The target is a bacterial VapC toxin family PIN domain ribonuclease.

Target sequence: MNDKYFIDTNIFVYCFDESNTEKKVRSLTIIGEALQSGKGIISWQVVQEFLNVSTKKFVSPLKAVDAKSYLQKVLFPLCAVFPNLNIYQNTIEIQEKTGYSFYDSMIVASALSQDCSILFSEDLHNGMKIEDLQVINPFV

Starting minibinder: MKKELTEEEKKKIERFKLMLEILRIAKTRLGGISSFDWNLAIFDLWRIAGDNEEMTKLLKEFIEEMFQ

Modelled complex:
Amino acid sequence: MNDKYFIDTNIFVYCFDESNTEKKVRSLTIIGEALQSGKGIISWQVVQEFLNVSTKKFVSPLKAVDAKSYLQKVLFPLCAVFPNLNIYQNTIEIQEKTGYSFYDSMIVASALSQDCSILFSEDLHNGMKIEDLQVINPFV
Amino acid sequence: MKKELTEEEKKKIERFKLMLEILRIAKTRLGGISSFDWNLAIFDLWRIAGDNEEMTKLLKEFIEEMFQ
Repeated sequence: MNDKYFIDTNIFVYCFDESNTEKKVRSLTIIGEALQSGKGIISWQVVQEFLNVSTKKFVSPLKAVDAKSYLQKVLFPLCAVFPNLNIYQNTIEIQEKTGYSFYDSMIVASALSQDCSILFSEDLHNGMKIEDLQVINPFV
Repeated sequence: MKKELTEEEKKKIERFKLMLEILRIAKTRLGGISSFDWNLAIFDLWRIAGDNEEMTKLLKEFIEEMFQ
């Protein structure tokens, strides 16, 4: 069934945002349902981005033991996309088509590689459709 | 027409409700668990709920109540 969806990095970040309870609740639900159903996925890029942000950029950075636990229990069970030549080639094509940054284009290419129908992202243009993938901002 | 639950299903739901109440107490008591540990426990409860619709509904309601 092609009802897979891809989850962008900021969704994980909002689970730790004590200042915005609405986004936190929505993010906990999105990720929890992904872990429950196996239909929500991420890529190696999202893993790397979250680990960097959570250990270096958070006001209260995650300790190493907590970051490792999160990696094992939350991030890696969702991680379905790893780097390959096709993803990088498609990233370049998407960058040319959309004008997105290289890294945003790689998120899109990763979602497309798994035939995702939805990309949950706050930062990309809400409602944009790229092939059969629709970008949805889950917070509006 | 009401959908009838087996005794095993009723027991699973009651244990799940108890897990939610324990987690509520752990979050709200002085010296309780951290927000990080609470978030991980929530994700474990999503896994425990699995494809059980009533338990999933209870978990969603619990999360919304905790942040009112």

Every structure and binding outcome here is a computational prediction, and none has been measured.

## Phe36 and Asn39

The first mutant puts isoleucine in place of the binder's Phe36 and alanine in place of Asn39, both in helix 2. Phe36 rests against the target's Phe16, Leu62, Asp66 and Tyr70, while Asn39 touches target Leu28 and hydrogen-bonds to the backbone of Cys15.

The result is a predicted loss, so the starting design remains the reference, the best so far. Isoleucine keeps the ring's partners, but alanine touches only target Phe16, and binder Asp37 now sits near the like-charged target Asp66. Either the missing hydrogen bond or the smaller side chain at 36 could be responsible.

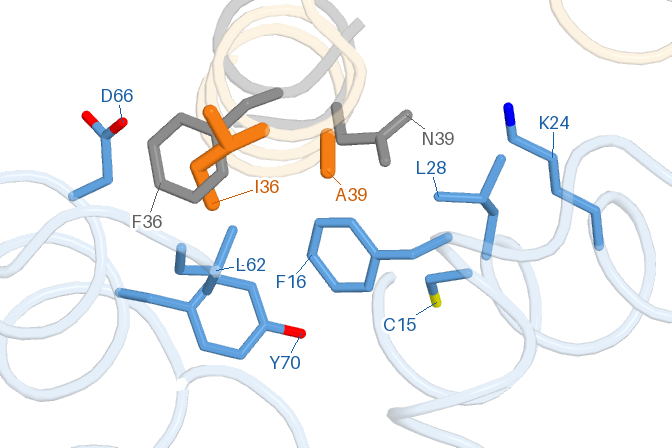
Isoleucine in place of Phe36 and alanine in place of Asn39 near target Cys15, Phe16 and Tyr70, with old side chains gray, new ones orange and target residues blue. Dashes in these pictures mark polar contacts in a single prediction; the discussion ignores those that don't recur across predictions.

## Trp46

Next comes phenylalanine in place of Trp46, a helix 2 residue lying across the target's Thr29, Gly32, Glu33 and Gln36.

The predicted gain is large, and this mutant becomes the reference. Phe46 covers the same residues and adds a backbone hydrogen bond to target Gln36, while binder Lys60 now reaches target Thr29. Glycine leaves a flat patch on a helix, and the smaller ring may settle onto it more snugly.

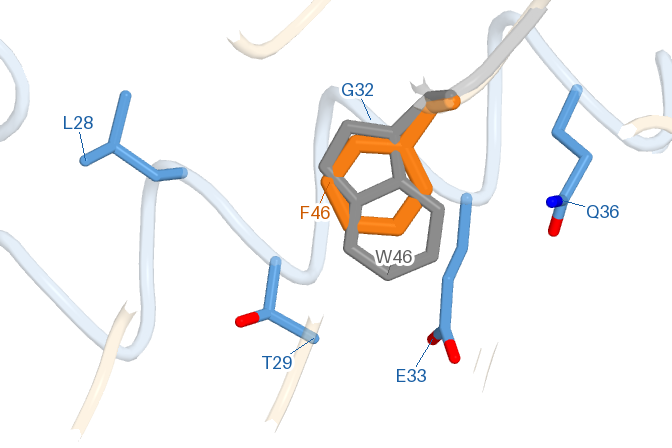
Phenylalanine in place of Trp46, with target Thr29, Gly32, Glu33 and Gln36.

## Leu23 and Trp38

This mutant has alanine in place of Leu23 in helix 1 and phenylalanine in place of Trp38 in helix 2. Leu23 makes no lasting contact with the target, and Trp38 only grazes target Leu28.

Together they bring a predicted gain, and both join Phe46 in the reference. Neither new side chain engages the target, though binder Phe67 trades target Thr21 for Leu28. The binder's helices may pack differently, but the contacts offer no clear explanation, and neither swap can take sole credit.

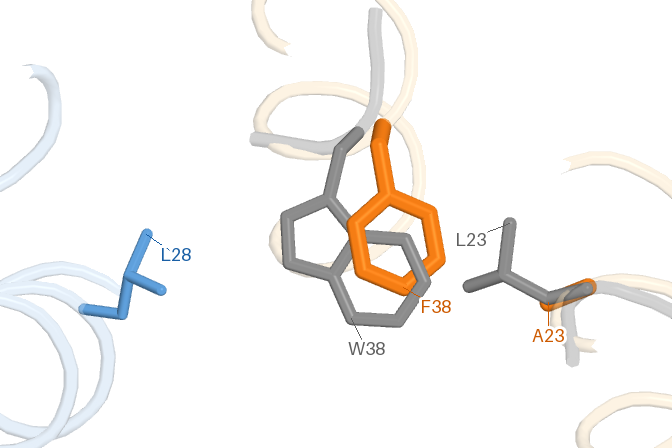
Alanine in place of Leu23 and phenylalanine in place of Trp38, with target Leu28.

## Lys12 and Ser35

Glutamate goes in place of both Lys12 in helix 1 and Ser35 in helix 2. Lys12 has no regular partner on the target, while Ser35 hydrogen-bonds to target Glu18.

Predicted binding is about the same, and the reference stands. Glu12 stays out of the interface, and Glu35 forms a salt bridge with target Lys24, perhaps an even exchange of polar contacts.

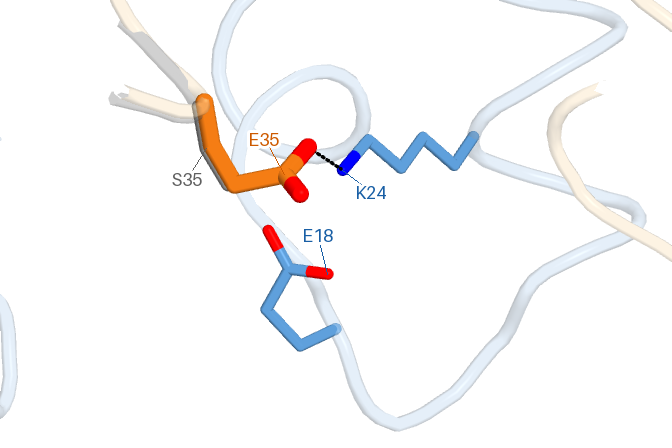
Glutamate in place of Ser35, with target Glu18 and Lys24.

## Ser35 and Leu40

Glutamate in place of Ser35 returns, now with tyrosine in place of Leu40, also in helix 2. In the reference, the serine bonds to target Glu18 and the leucine leans on target Tyr70.

This pairing suffers a large predicted loss. Glu35 again pairs with target Lys24 but also sits near the negative Glu18. Tyr40 hydrogen-bonds to target Ser69 and the Tyr70 backbone, and reaches Lys73 and Val74. Charge repulsion or the cost of fitting a bulky ring may outweigh these added contacts.

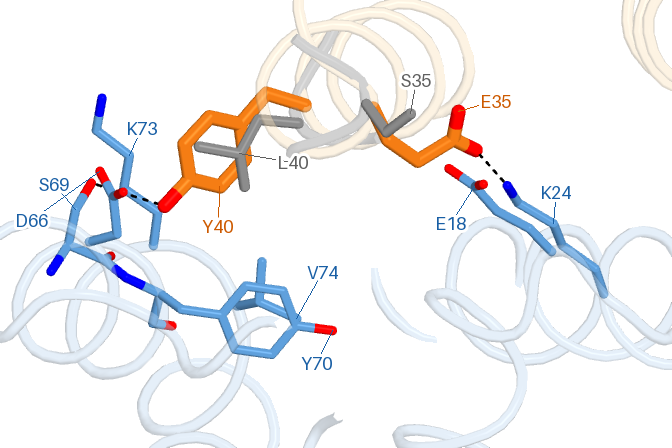
Glutamate in place of Ser35 and tyrosine in place of Leu40, with target Glu18, Lys24, Ser69 and Tyr70.

## Aspartate at 46

The swap here is aspartate in place of Phe46, the binder's ring over target Thr29, Gly32, Glu33 and Gln36.

A large predicted loss follows. The binder can no longer be placed reliably, so its new contacts are unknown. Aspartate probably fails by removing a broad nonpolar face and bringing negative charge toward target Glu33.

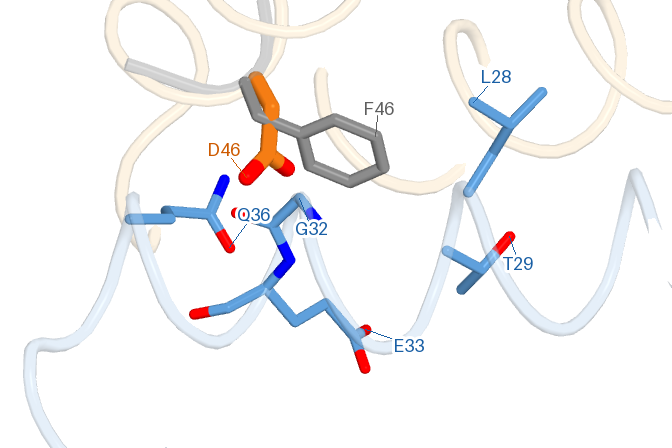
Aspartate in place of Phe46, overlaid on the reference pose beside target Gly32, Glu33 and Gln36.

## Phe36 and Asn52

Leucine goes in place of both Phe36 and Asn52. The binder's Phe36 touches target Phe16, Leu62, Asp66 and Tyr70, whereas Asn52, in a loop, has no consistent target contact.

The mutant shows a predicted loss. Leu52 finds no partner, and Leu36 falls short of target Leu62, although binder Leu40 picks up target Lys73. Together with the isoleucine mutant, this suggests that position 36 prefers a ring, but neither swap there is tested alone.

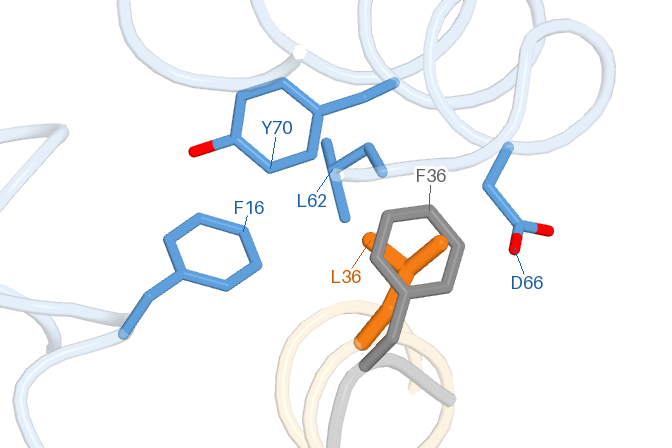
Leucine in place of Phe36, with target Phe16, Leu62, Asp66 and Tyr70.

## Phe36 and Leu40

Now leucine in place of Phe36 is combined with tyrosine in place of Leu40. Both original binder residues touch target Tyr70, and Phe36 also meets Phe16, Leu62 and Asp66.

The combination gives a predicted loss. Leu36 again misses target Leu62, while Tyr40 bonds to target Ser69 and the Tyr70 backbone. Those bonds apparently offer no rescue. Since this loss is milder than with the earlier Tyr40 mutant, tyrosine alone may not explain that one.

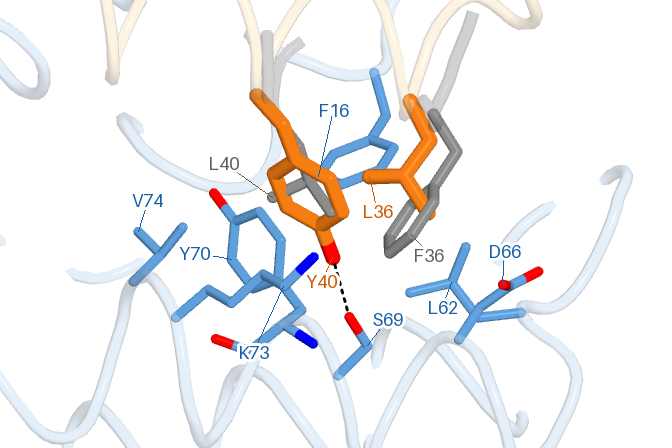
Leucine in place of Phe36 and tyrosine in place of Leu40, with target Leu62, Ser69 and Tyr70.

## Asparagine at 35

This mutant carries asparagine in place of Ser35, the binder's hydrogen-bond partner for target Glu18.

The prediction hardly moves, so serine stays. Asparagine also bonds to target Glu18, suggesting that either small polar side chain can do the job.

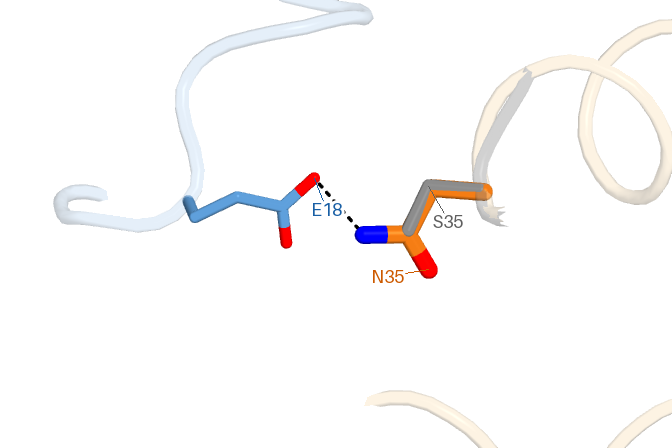
Asparagine in place of Ser35, beside target Glu18.

## Thr56

In binder helix 3, arginine goes in place of Thr56, which hydrogen-bonds to target Gln36.

The swap produces a large predicted loss. Arg56 still bonds to target Gln36, and binder Asp51 joins in. However, binder Phe46 loses both its packing and its backbone bond with that glutamine, and binder Lys60 no longer packs against target Glu33. The long arginine seems to preserve its own bond at its neighbors' expense.

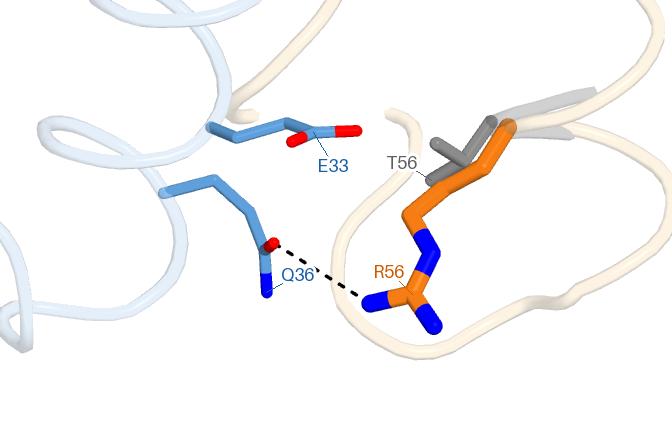
Arginine in place of Thr56, with target Glu33 and Gln36.

## Lys60 and Phe67

Helix 3 receives glutamate in place of Lys60 and serine in place of Phe67. Lys60 touches target Thr29 and forms a salt bridge with Glu33, and Phe67 covers target Lys24, Val25 and Leu28.

A predicted loss results. Glu60 keeps target Thr29 but faces Glu33 with a like charge, and Ser67 merely brushes target Thr21 and Val25. Both repulsion and reduced nonpolar burial are plausible causes.

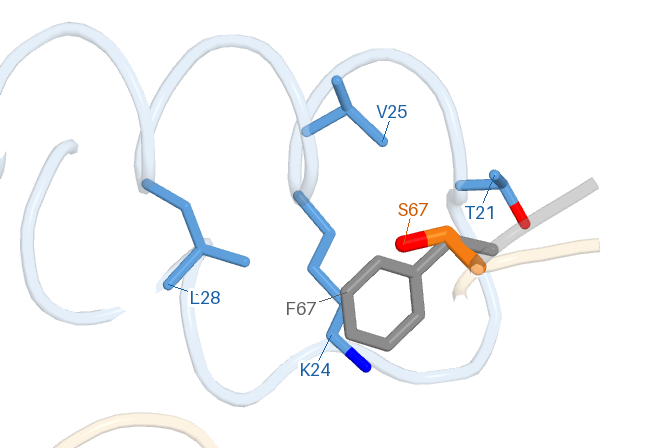
Serine in place of Phe67, with target Thr21, Lys24, Val25 and Leu28.

## Ile42

Alanine goes in place of Ile42, a helix 2 residue in only light contact with target Leu28.

The outcome is a predicted loss. Ala42 has no lasting target contact, and binder Ser35 gains a hydrogen bond to target Lys24. These changes explain little, though isoleucine may support the binder's own packing behind the interface.

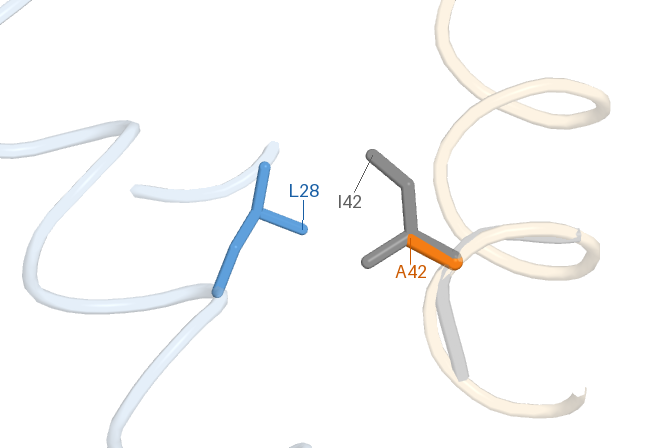
Alanine in place of Ile42, near target Leu28.

## Glutamine at 46

Here the binder has glutamine in place of Phe46, whose ring spans the target helix from Thr29 to Gln36.

The predicted loss is large, and no dependable bound arrangement emerges. Because glutamine is neutral, charge alone is unlikely to explain the aspartate result. The missing nonpolar ring is the likelier common cause.

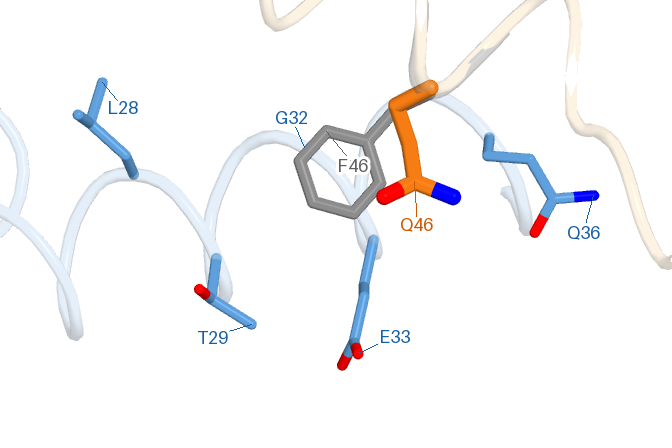
Glutamine in place of Phe46, overlaid on the reference pose beside target Thr29, Gly32 and Gln36.

## Methionine at 43

In the middle of binder helix 2, methionine goes in place of Phe43, which nestles among target Leu28, Ile31, Gly32, Leu35 and Val74.

Predicted binding is essentially unchanged, and the reference keeps phenylalanine. Methionine reaches the same residues, probably because its flexible, greasy chain molds to the patch. Elsewhere, binder Ser35 and Asn39 lose contact with target Glu18 and Leu28 respectively, and binder Asp37 nears target Asp66.

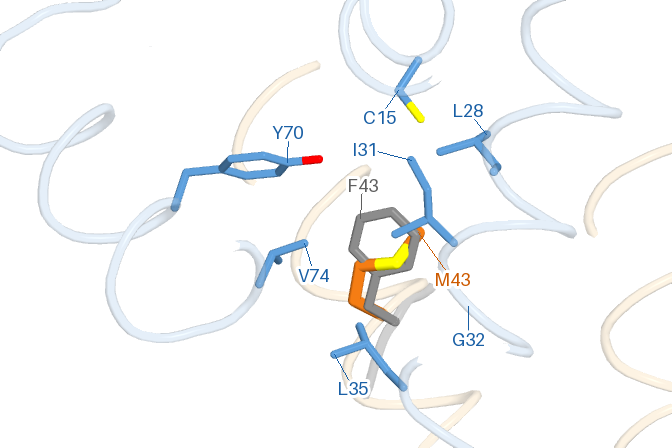
Methionine in place of Phe43, among target Leu28, Ile31, Leu35 and Val74.

## Phe43 and Gly50

This mutant puts tryptophan in place of Phe43, on that same nonpolar patch, and histidine in place of Gly50, a loop residue whose backbone bonds to target Gln36.

The pair yields a predicted loss. His50 retains the backbone bond. Trp43 adds target Cys15, Tyr70 and a bond to the Leu28 backbone but leaves Gly32, while binder Leu40 loses target Tyr70. The larger ring may crowd its neighbor, though histidine could also contribute.

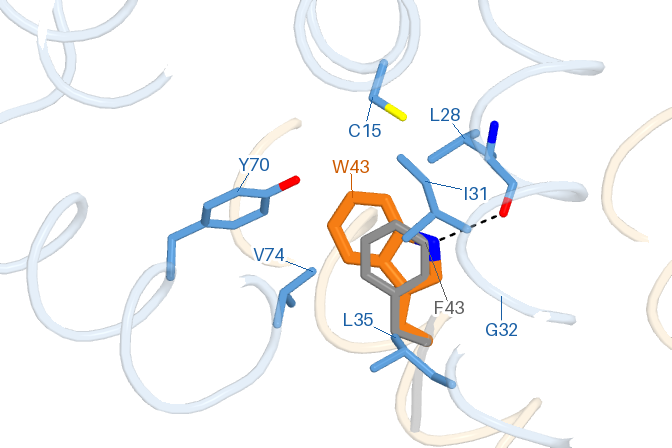
Tryptophan in place of Phe43, with target Cys15, Leu28, Gly32 and Tyr70.

## Leu40 and Phe43

Aspartate in place of Leu40 accompanies isoleucine in place of Phe43. The leucine touches target Tyr70, and the phenylalanine fills the patch around target Ile31.

These swaps lead to a predicted loss. Ile43 reaches only target Leu35 and Val74, and binder Phe46 loses target Glu33. Binder Asp40 and Asp44 form salt bridges with target Lys73, while binder Asp37 approaches target Asp66. The new charge pairs probably cannot repay the lost nonpolar packing.

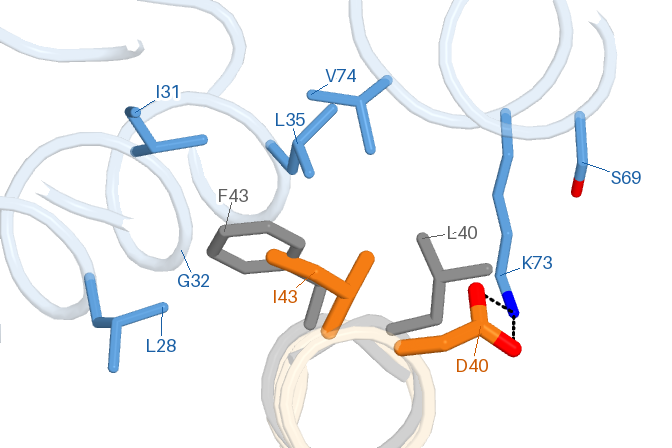
Aspartate in place of Leu40 and isoleucine in place of Phe43, with target Leu35, Lys73 and Val74.

## Arginine at 50

Arginine goes in place of Gly50, the binder loop residue with a backbone bond to target Gln36.

There is no appreciable predicted change, and glycine stays. Arg50 lies against the glutamine instead of bonding to it, which may be a roughly equal trade.

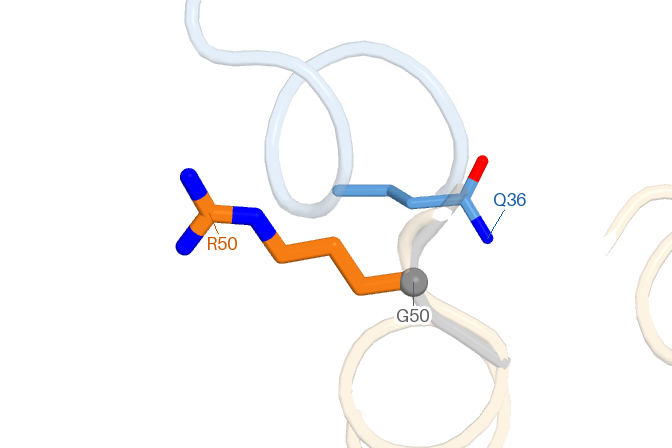
Arginine in place of Gly50, beside target Gln36.

## What this target wants

The best design has phenylalanine in place of Trp46, alanine in place of Leu23 and phenylalanine in place of Trp38. It shows a large predicted gain over the start, with a confidently modelled interface.

Final sequence: MKKELTEEEKKKIERFKLMLEIARIAKTRLGGISSFDFNLAIFDLFRIAGDNEEMTKLLKEFIEEMFQ

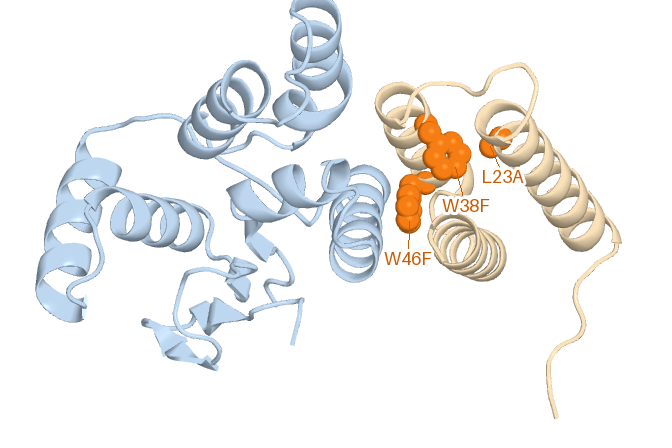
The final complex, with the target pale blue, the binder pale orange and the swapped side chains Ala23, Phe38 and Phe46 as orange spheres.

The predictions favor a nonpolar stripe along binder helix 2. Position 46 gives the clearest lesson: phenylalanine over target Gly32 does far better than tryptophan, aspartate or glutamine. Position 43 accepts phenylalanine or methionine against target Leu28, Ile31, Leu35 and Val74. Paired swaps suggest keeping Phe36 and Leu40 against target Tyr70, and Phe67 of helix 3 against target Val25. Binder Ile42 matters despite its light contact, and Ala23 and Phe38 are favored as a pair.

Around this stripe, the predictions favor compact Thr56 beside target Gln36 and, less certainly, Lys60 opposite target Glu33 and Asn39 at the backbone of target Cys15. Binder positions 35 and 50 are more forgiving. The predictions argue against short or flexible polar side chains at 46, arginine at 56, negative charge facing the target's acidic residues, and giving up well-fitted nonpolar packing for extra hydrogen bonds or salt bridges.